# Minibinder substitutions at the interface with RsfS

The target is ribosomal silencing factor RsfS from Candidatus Bipolaricaulota.

Target sequence: MSGPERALLDRAAALLAAKKGARLTVVDVGASSIPTSYFLIASGENPVHVRALGNELLAKMPLAPRRVEGMREGRWALLDYGDFVVHLFHDEVRAFYDIEGIWPQTQVTPWTGLHTSPPSV

Starting binder sequence: SRLARQKAEDLRKLEKLFAKVAKAYADSTNTAYAEQIEEKIALIKSYIAQIKAMPADDPNLKAKFRKAFLTYTELMRLMVKMEDSN

Structure prediction before any mutation:
């Protein structure tokens, strides 16, 4: 639950949103005491768009991912940043496998860009 | 109880998605990654059986579900790799 960890995830999500990534979703997959792990999930309309989303992260994130898979095919690209993993799906692949749907609803949250300081009152 | 309802809901979701992917594999003629896929299918079946045998208040239940969910993610990854191998 580190502030830097969440800030890095939010930066990735903002880059994906700016590149027109769809249905940005955060899944809390950590059930152990340490470390907390998240999936950040986004969709592209086609393989070219999925690759563009992944390349945007490679170009603009402040660190390189530990592992990158699936960029060439553009059906399911994976960028592993350690404390969180980015999953970039072609829409049709996401619909079939429903990676976030297996998790309890309390662990799945849409990313809307308002996660750092929601309005209070 | 609330724990029993949560266990049943999580199990229903896992079983539904697992059945869909297992059927897609069974209907496929593609043999790429077959041994790895079949190992994950067998493992998930084992986790489901173990979960069904566990009381809803078992302190290890959440960890077993997490292991099953992550193994399902690995199975999905192998299925996509099989499809991409053509």

Every structure and outcome here is a computed prediction, not a laboratory measurement.

## Helix 1 and the outer contacts of helix 3

Taken as a pair, the binder substitutions K13A and K20Y are predicted to give far weaker binding than the starting design, which remains the baseline. In that design, K13 hydrogen-bonds to the backbone of target W103, while K20 bonds to the backbone of target F96 and lies against that residue. The variant cannot be placed reliably on the target. Losing these bonds is a plausible cause, but the two effects cannot be separated.

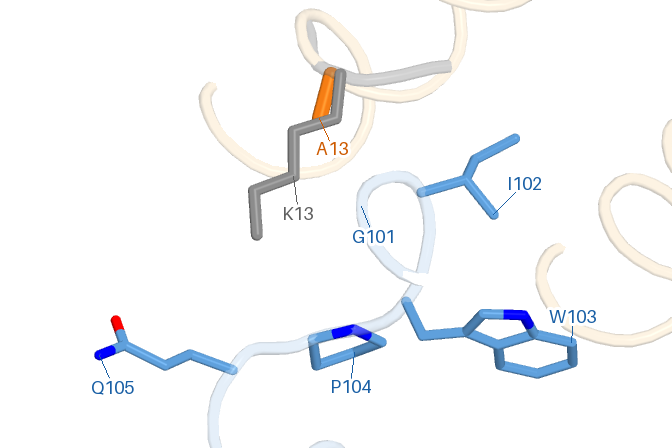
K13A near target G101 to Q105, with the variant laid onto the earlier pose, the old side chain gray, the new one orange and target residues blue. Here and below, any dashes link polar atoms that lie close in one sampled model; the text goes by what most predictions agree on, which may be fewer bonds.

The expectation is that D84Y weakens binding. On helix 3, binder D84 forms a salt bridge with target R75 while sitting near the like charge of target E73. Tyrosine touches both and hydrogen-bonds to R75, so the contacts alone do not explain the decline. Its large ring may fit poorly here, and D84 stays.

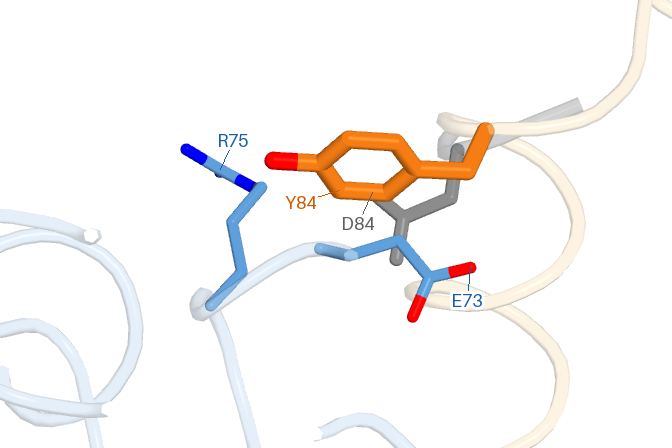
D84Y beside target E73 and R75.

The R66S and E83L variant will presumably show weaker binding than the baseline, going by the prediction. Binder R66 hydrogen-bonds to the backbone of target V29, whereas the short serine only grazes target A31 and W103. Binder E83 forms a salt bridge with target R75 and a hydrogen bond with target Y97, and leucine can make neither. Either loss could be responsible, and the pair is dropped.

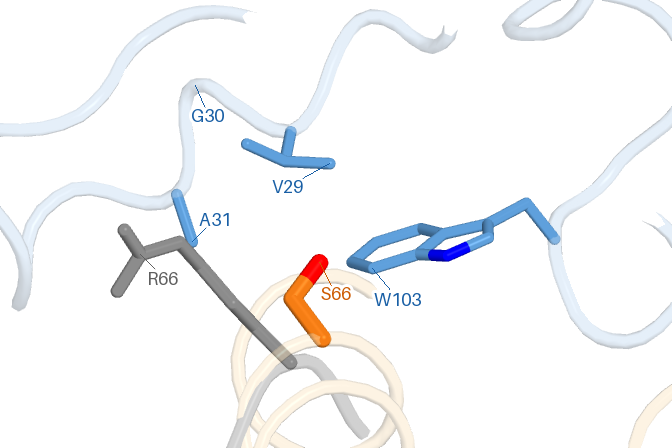
R66S beside target V29, G30, A31 and W103.

D84I is expected to leave the complex about as stable as before. Isoleucine rests against target E73 and R75, and binder F69 picks up a contact with target P104. Removing the negative charge ends both an attraction and a repulsion, which may roughly cancel. This suggests that tyrosine's drawback is its shape more than the missing salt bridge. The baseline is unchanged.

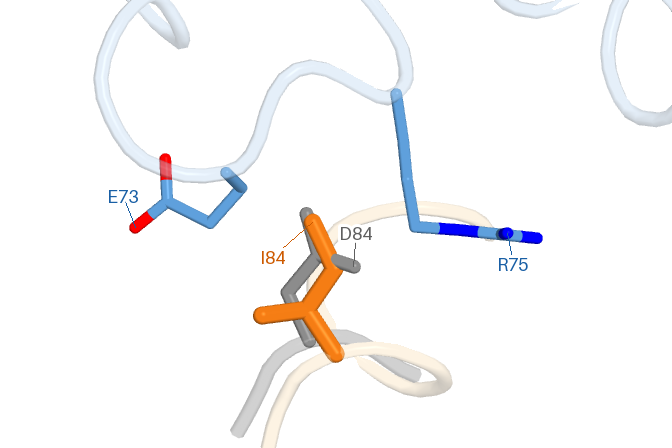
D84I beside target E73 and R75.

## Around target I102

With L17N in place, the binder outperforms the baseline in predicted binding. Position 17 lies on helix 1, and both leucine and asparagine touch target I102. Binder F69 gains a contact with target P104, but that also occurs with the neutral D84I, so the contacts offer no clear explanation. A small amide may suit the polar backbone of this target loop better than leucine does. L17N enters the baseline.

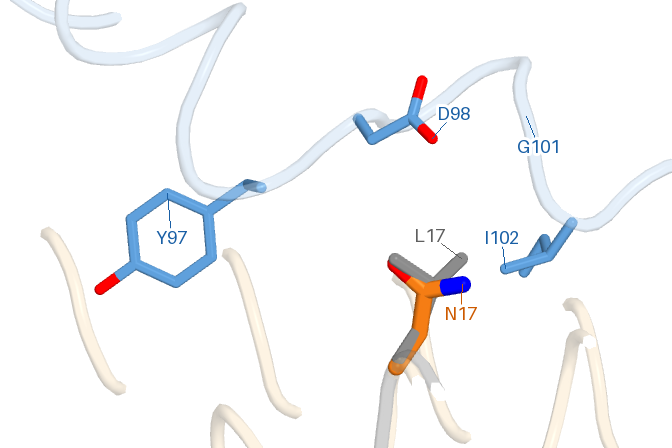
L17N beside target Y97, D98, G101 and I102.

Taken alone, Y72W is modelled as binding less tightly than the new baseline. Binder Y72, on helix 3, lies against target I102, and tryptophan reaches target I99 as well. Meanwhile, binder N17 loses its contact with I102 and binder L14 gains one. The larger ring may disturb how the two helices share this target residue. Y72 is retained.

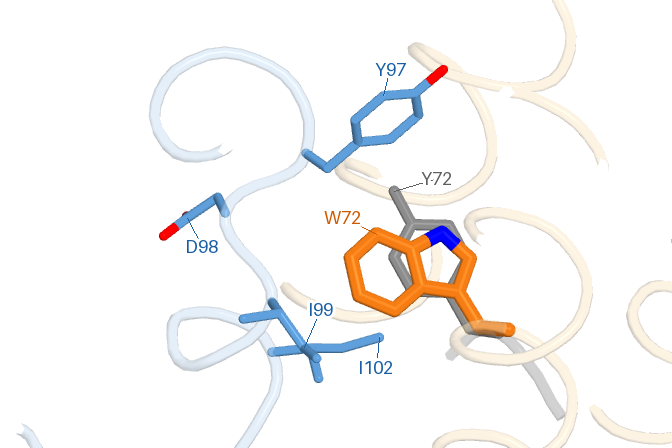
Y72W beside target Y97, D98, I99 and I102.

## Along the face of helix 3

The prediction is that L70H with D84L greatly weakens binding. Binder L70 sits against target W103, and histidine keeps that contact while adding target V29. Leucine at 84 touches target E73 and R75 without a salt bridge, and binder T73 loses touch with target I99. Because the similar D84I is neutral, suspicion falls on the polar histidine in a hydrophobic spot, though no variant isolates it. Neither substitution is kept.

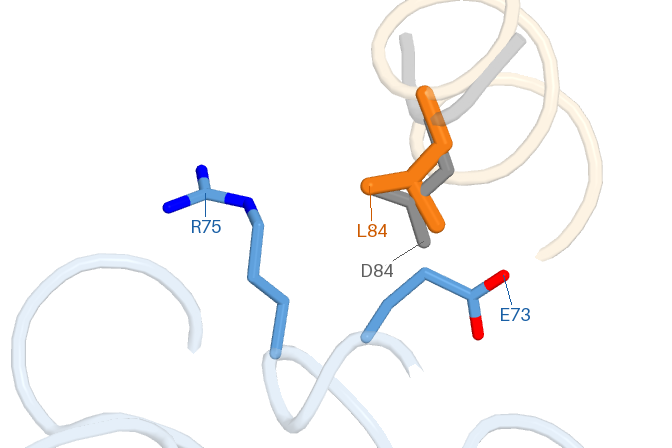
D84L beside target E73 and R75.

The M76F and R77K variant is predicted to show much weaker binding than the baseline. Flexible binder M76 fits against target W76, Y97 and I99, while phenylalanine exchanges target W76 for F89. Lysine at 77 keeps arginine's hydrogen bond to the backbone of target W76 but loses the salt bridge to target E69, which binder K81 takes over. A rigid ring may crowd the middle of the interface, although the lysine could contribute too. The baseline stands.

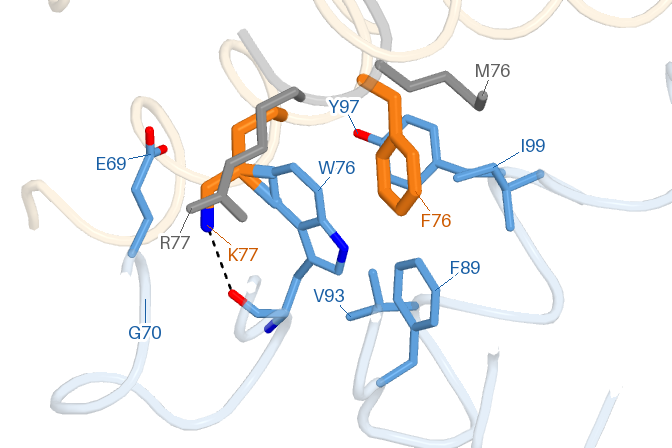
M76F and R77K among target E69, W76, F89, Y97 and I99.

Together, R66K and R77A are expected to leave the strength of the complex about the same. Lysine at 66 preserves the baseline's hydrogen bonds to the backbone of target V29 and G30 and adds one to target S32. Alanine at 77 still touches target W76 but gives up both of arginine's polar bonds. Those bonds seem dispensable or compensated here, which points toward M76F as the trouble in the previous variant. The pair is not carried forward.

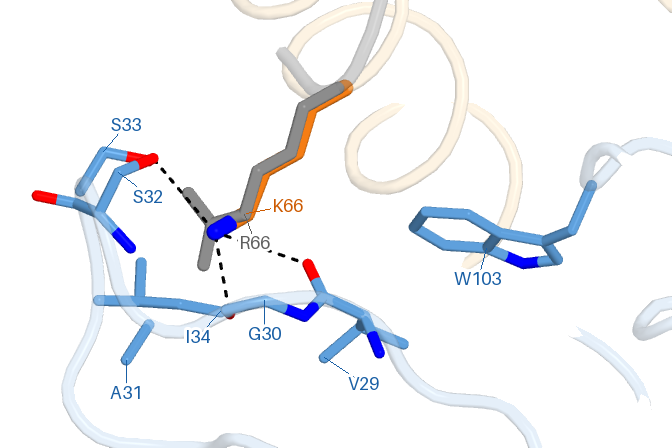
R66K beside target V29 to I34 and W103.

## The target loops at W103 and V29

With K13Y in place, the binder falls far below the baseline in computed binding. In the baseline, K13 hydrogen-bonds to the backbone of target G101 and W103 and lies along target I102. Tyrosine makes neither bond and only brushes G101 and I102. The likely reason is that lysine's flexible chain can present its charged amine to the loop's carbonyl oxygens in a way a stiff ring cannot imitate. K13 stays.

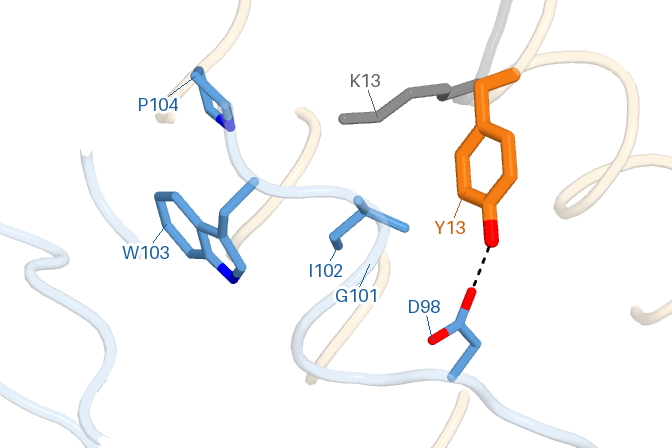
K13Y beside target D98 and G101 to P104.

On its own, F69R gives a variant predicted to bind more tightly than the baseline. Binder F69, on helix 3, covers target I102, W103 and P104. Arginine keeps all three contacts and adds a hydrogen bond to the backbone of I102, although binder K13 no longer rests on that residue. Arginine's long stem probably stands in for the ring while its tip satisfies a carbonyl. F69R joins L17N in the baseline.

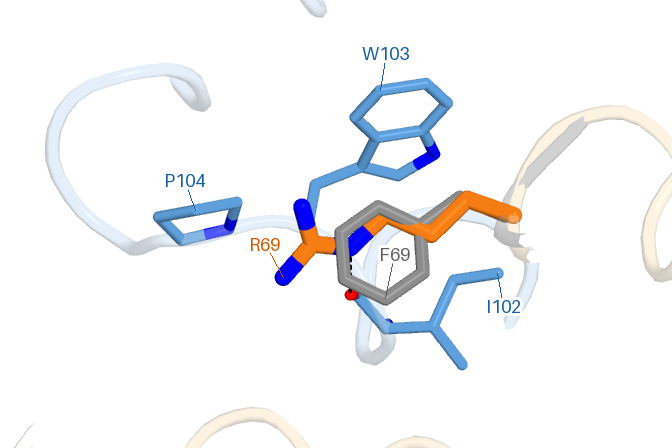
F69R beside target I102, W103 and P104.

The expectation for K13L with E83V is weaker binding. Leucine loses the hydrogen bond from binder K13 to the backbone of target W103 and hardly reaches the loop. At the other end of the interface, valine loses the bonds from binder E83 to target R75 and Y97. Both replace polar partners with side chains that cannot hydrogen-bond, so either may account for the result. Both are set aside.

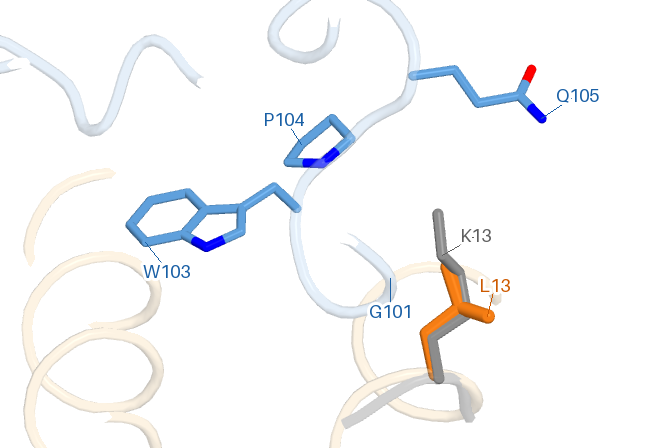
K13L beside target G101, W103, P104 and Q105.

The R66K variant is predicted to show binding on par with the baseline. Arginine hydrogen-bonds to the backbone of target V29 and touches target G30, while lysine here simply leans on V29. That particular bond therefore seems unnecessary, at least while binder position 66 holds a long, positive side chain. The baseline keeps R66.

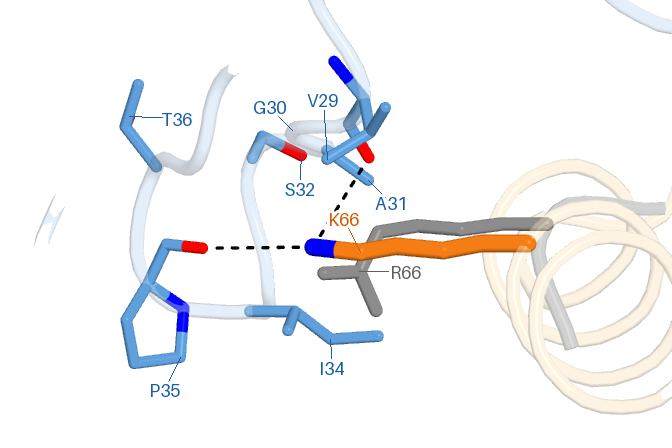
R66K beside target V29 to S32 and I34 to T36.

## The hydrophobic centre and its rim

T73V and M76A together are expected to strengthen the complex. Valine replaces threonine's hydroxyl with a methyl group, keeps the contacts with target F39 and I99, and adds target W76. Alanine still touches target W76 and Y97 but no longer I99. Binder N17 now hydrogen-bonds to both the backbone and side chain of target D98, and binder Y72 to the backbone of target Y97. A flatter, nonpolar surface may let the helices settle closer, though neither substitution can be credited alone. Both enter the baseline.

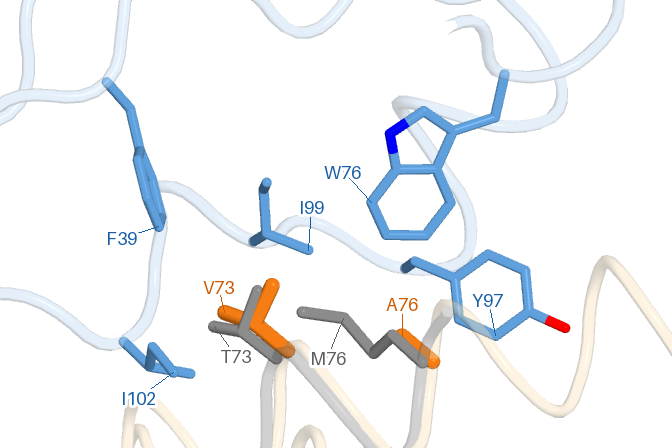
T73V and M76A among target F39, W76, Y97, I99 and I102.

With Q6E and D10N in place, the binder roughly matches the baseline in predicted affinity. Both sit early in helix 1, where position 6 has no lasting target contact and position 10 only skims target P104, before and after the change. Nearby packing shifts, with binder V73 trading target I99 for W103 and binder L14 leaving target I102. The altered charges are probably too peripheral to matter, and neither substitution is adopted.

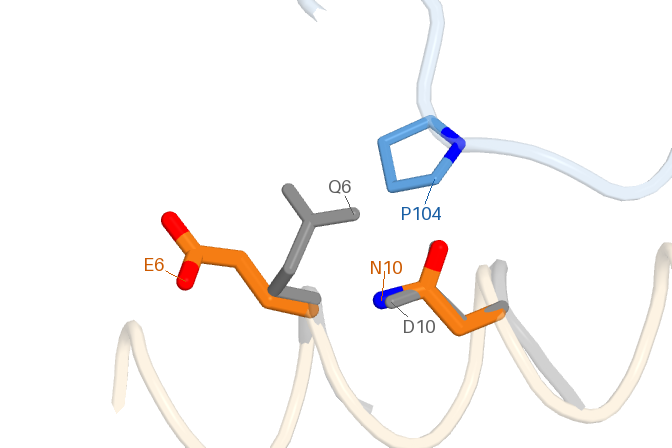
D10N and Q6E shown with target P104.

Taken as a pair, R69Q and Y72A are modelled as binding about as tightly as the baseline. Glutamine still touches target I102 and W103 but loses target P104 and the backbone hydrogen bond. Alanine gives up tyrosine's bond to the backbone of target Y97 and most of its packing. Binder N17 switches from target D98 to that Y97 backbone, which may partly compensate, but the contacts do not explain why so much loss is tolerated. The baseline is retained.

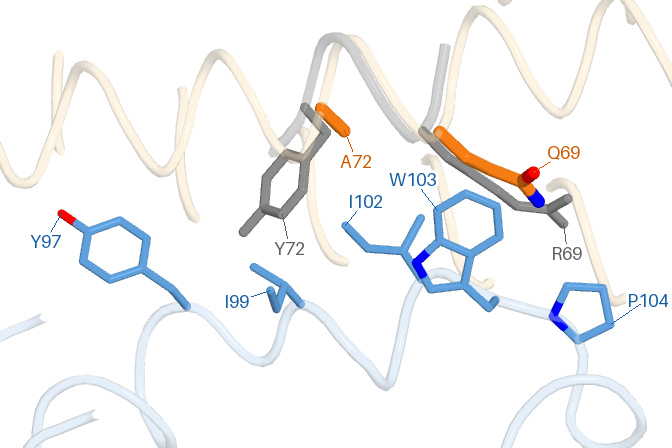
R69Q and Y72A among target Y97, I99, I102, W103 and P104.

## The whole interface

The best design overall carries L17N, F69R, T73V and M76A. Its interface is modelled with confidence, and it is predicted to bind far better than the starting design.

Final binder sequence: SRLARQKAEDLRKLEKNFAKVAKAYADSTNTAYAEQIEEKIALIKSYIAQIKAMPADDPNLKAKFRKARLTYVELARLMVKMEDSN

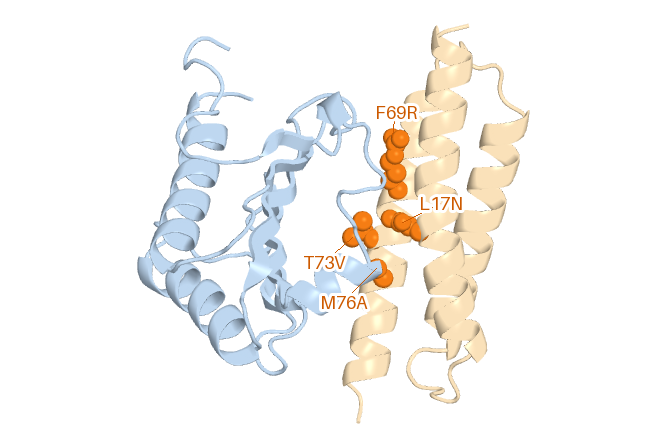
The final complex, with the target pale blue, the binder pale orange and the side chains that differ from the start as orange spheres.

The predictions favor a binder that covers the hydrophobic patch formed by target W76, Y97, I99, I102 and W103 while offering hydrogen bonds to the neighboring backbone. On binder helix 1, the clearest preference is lysine at 13, since every variant replacing it fares worse. Asparagine is preferred to leucine at 17. Binder K20 is worth keeping, though it is only tested in a pair.

On binder helix 3, the predictions favor arginine over phenylalanine at 69, and the small nonpolar combination of V73 and A76. Binder L70 and E83 also look worth preserving, again on paired evidence. There is more freedom elsewhere: position 66 accepts arginine or lysine, 84 accepts aspartate or isoleucine, alanine at 77 is tolerated alongside K66, and Q69 with A72 holds level.

The changes to avoid are mainly added aromatic bulk and the loss of polar partners at the ends of the interface. Tyrosine at binder 13 or 84 and tryptophan at 72 each lower predicted binding, and phenylalanine at 76, histidine at 70 and nonpolar residues at 83 appear only in variants predicted to bind less well.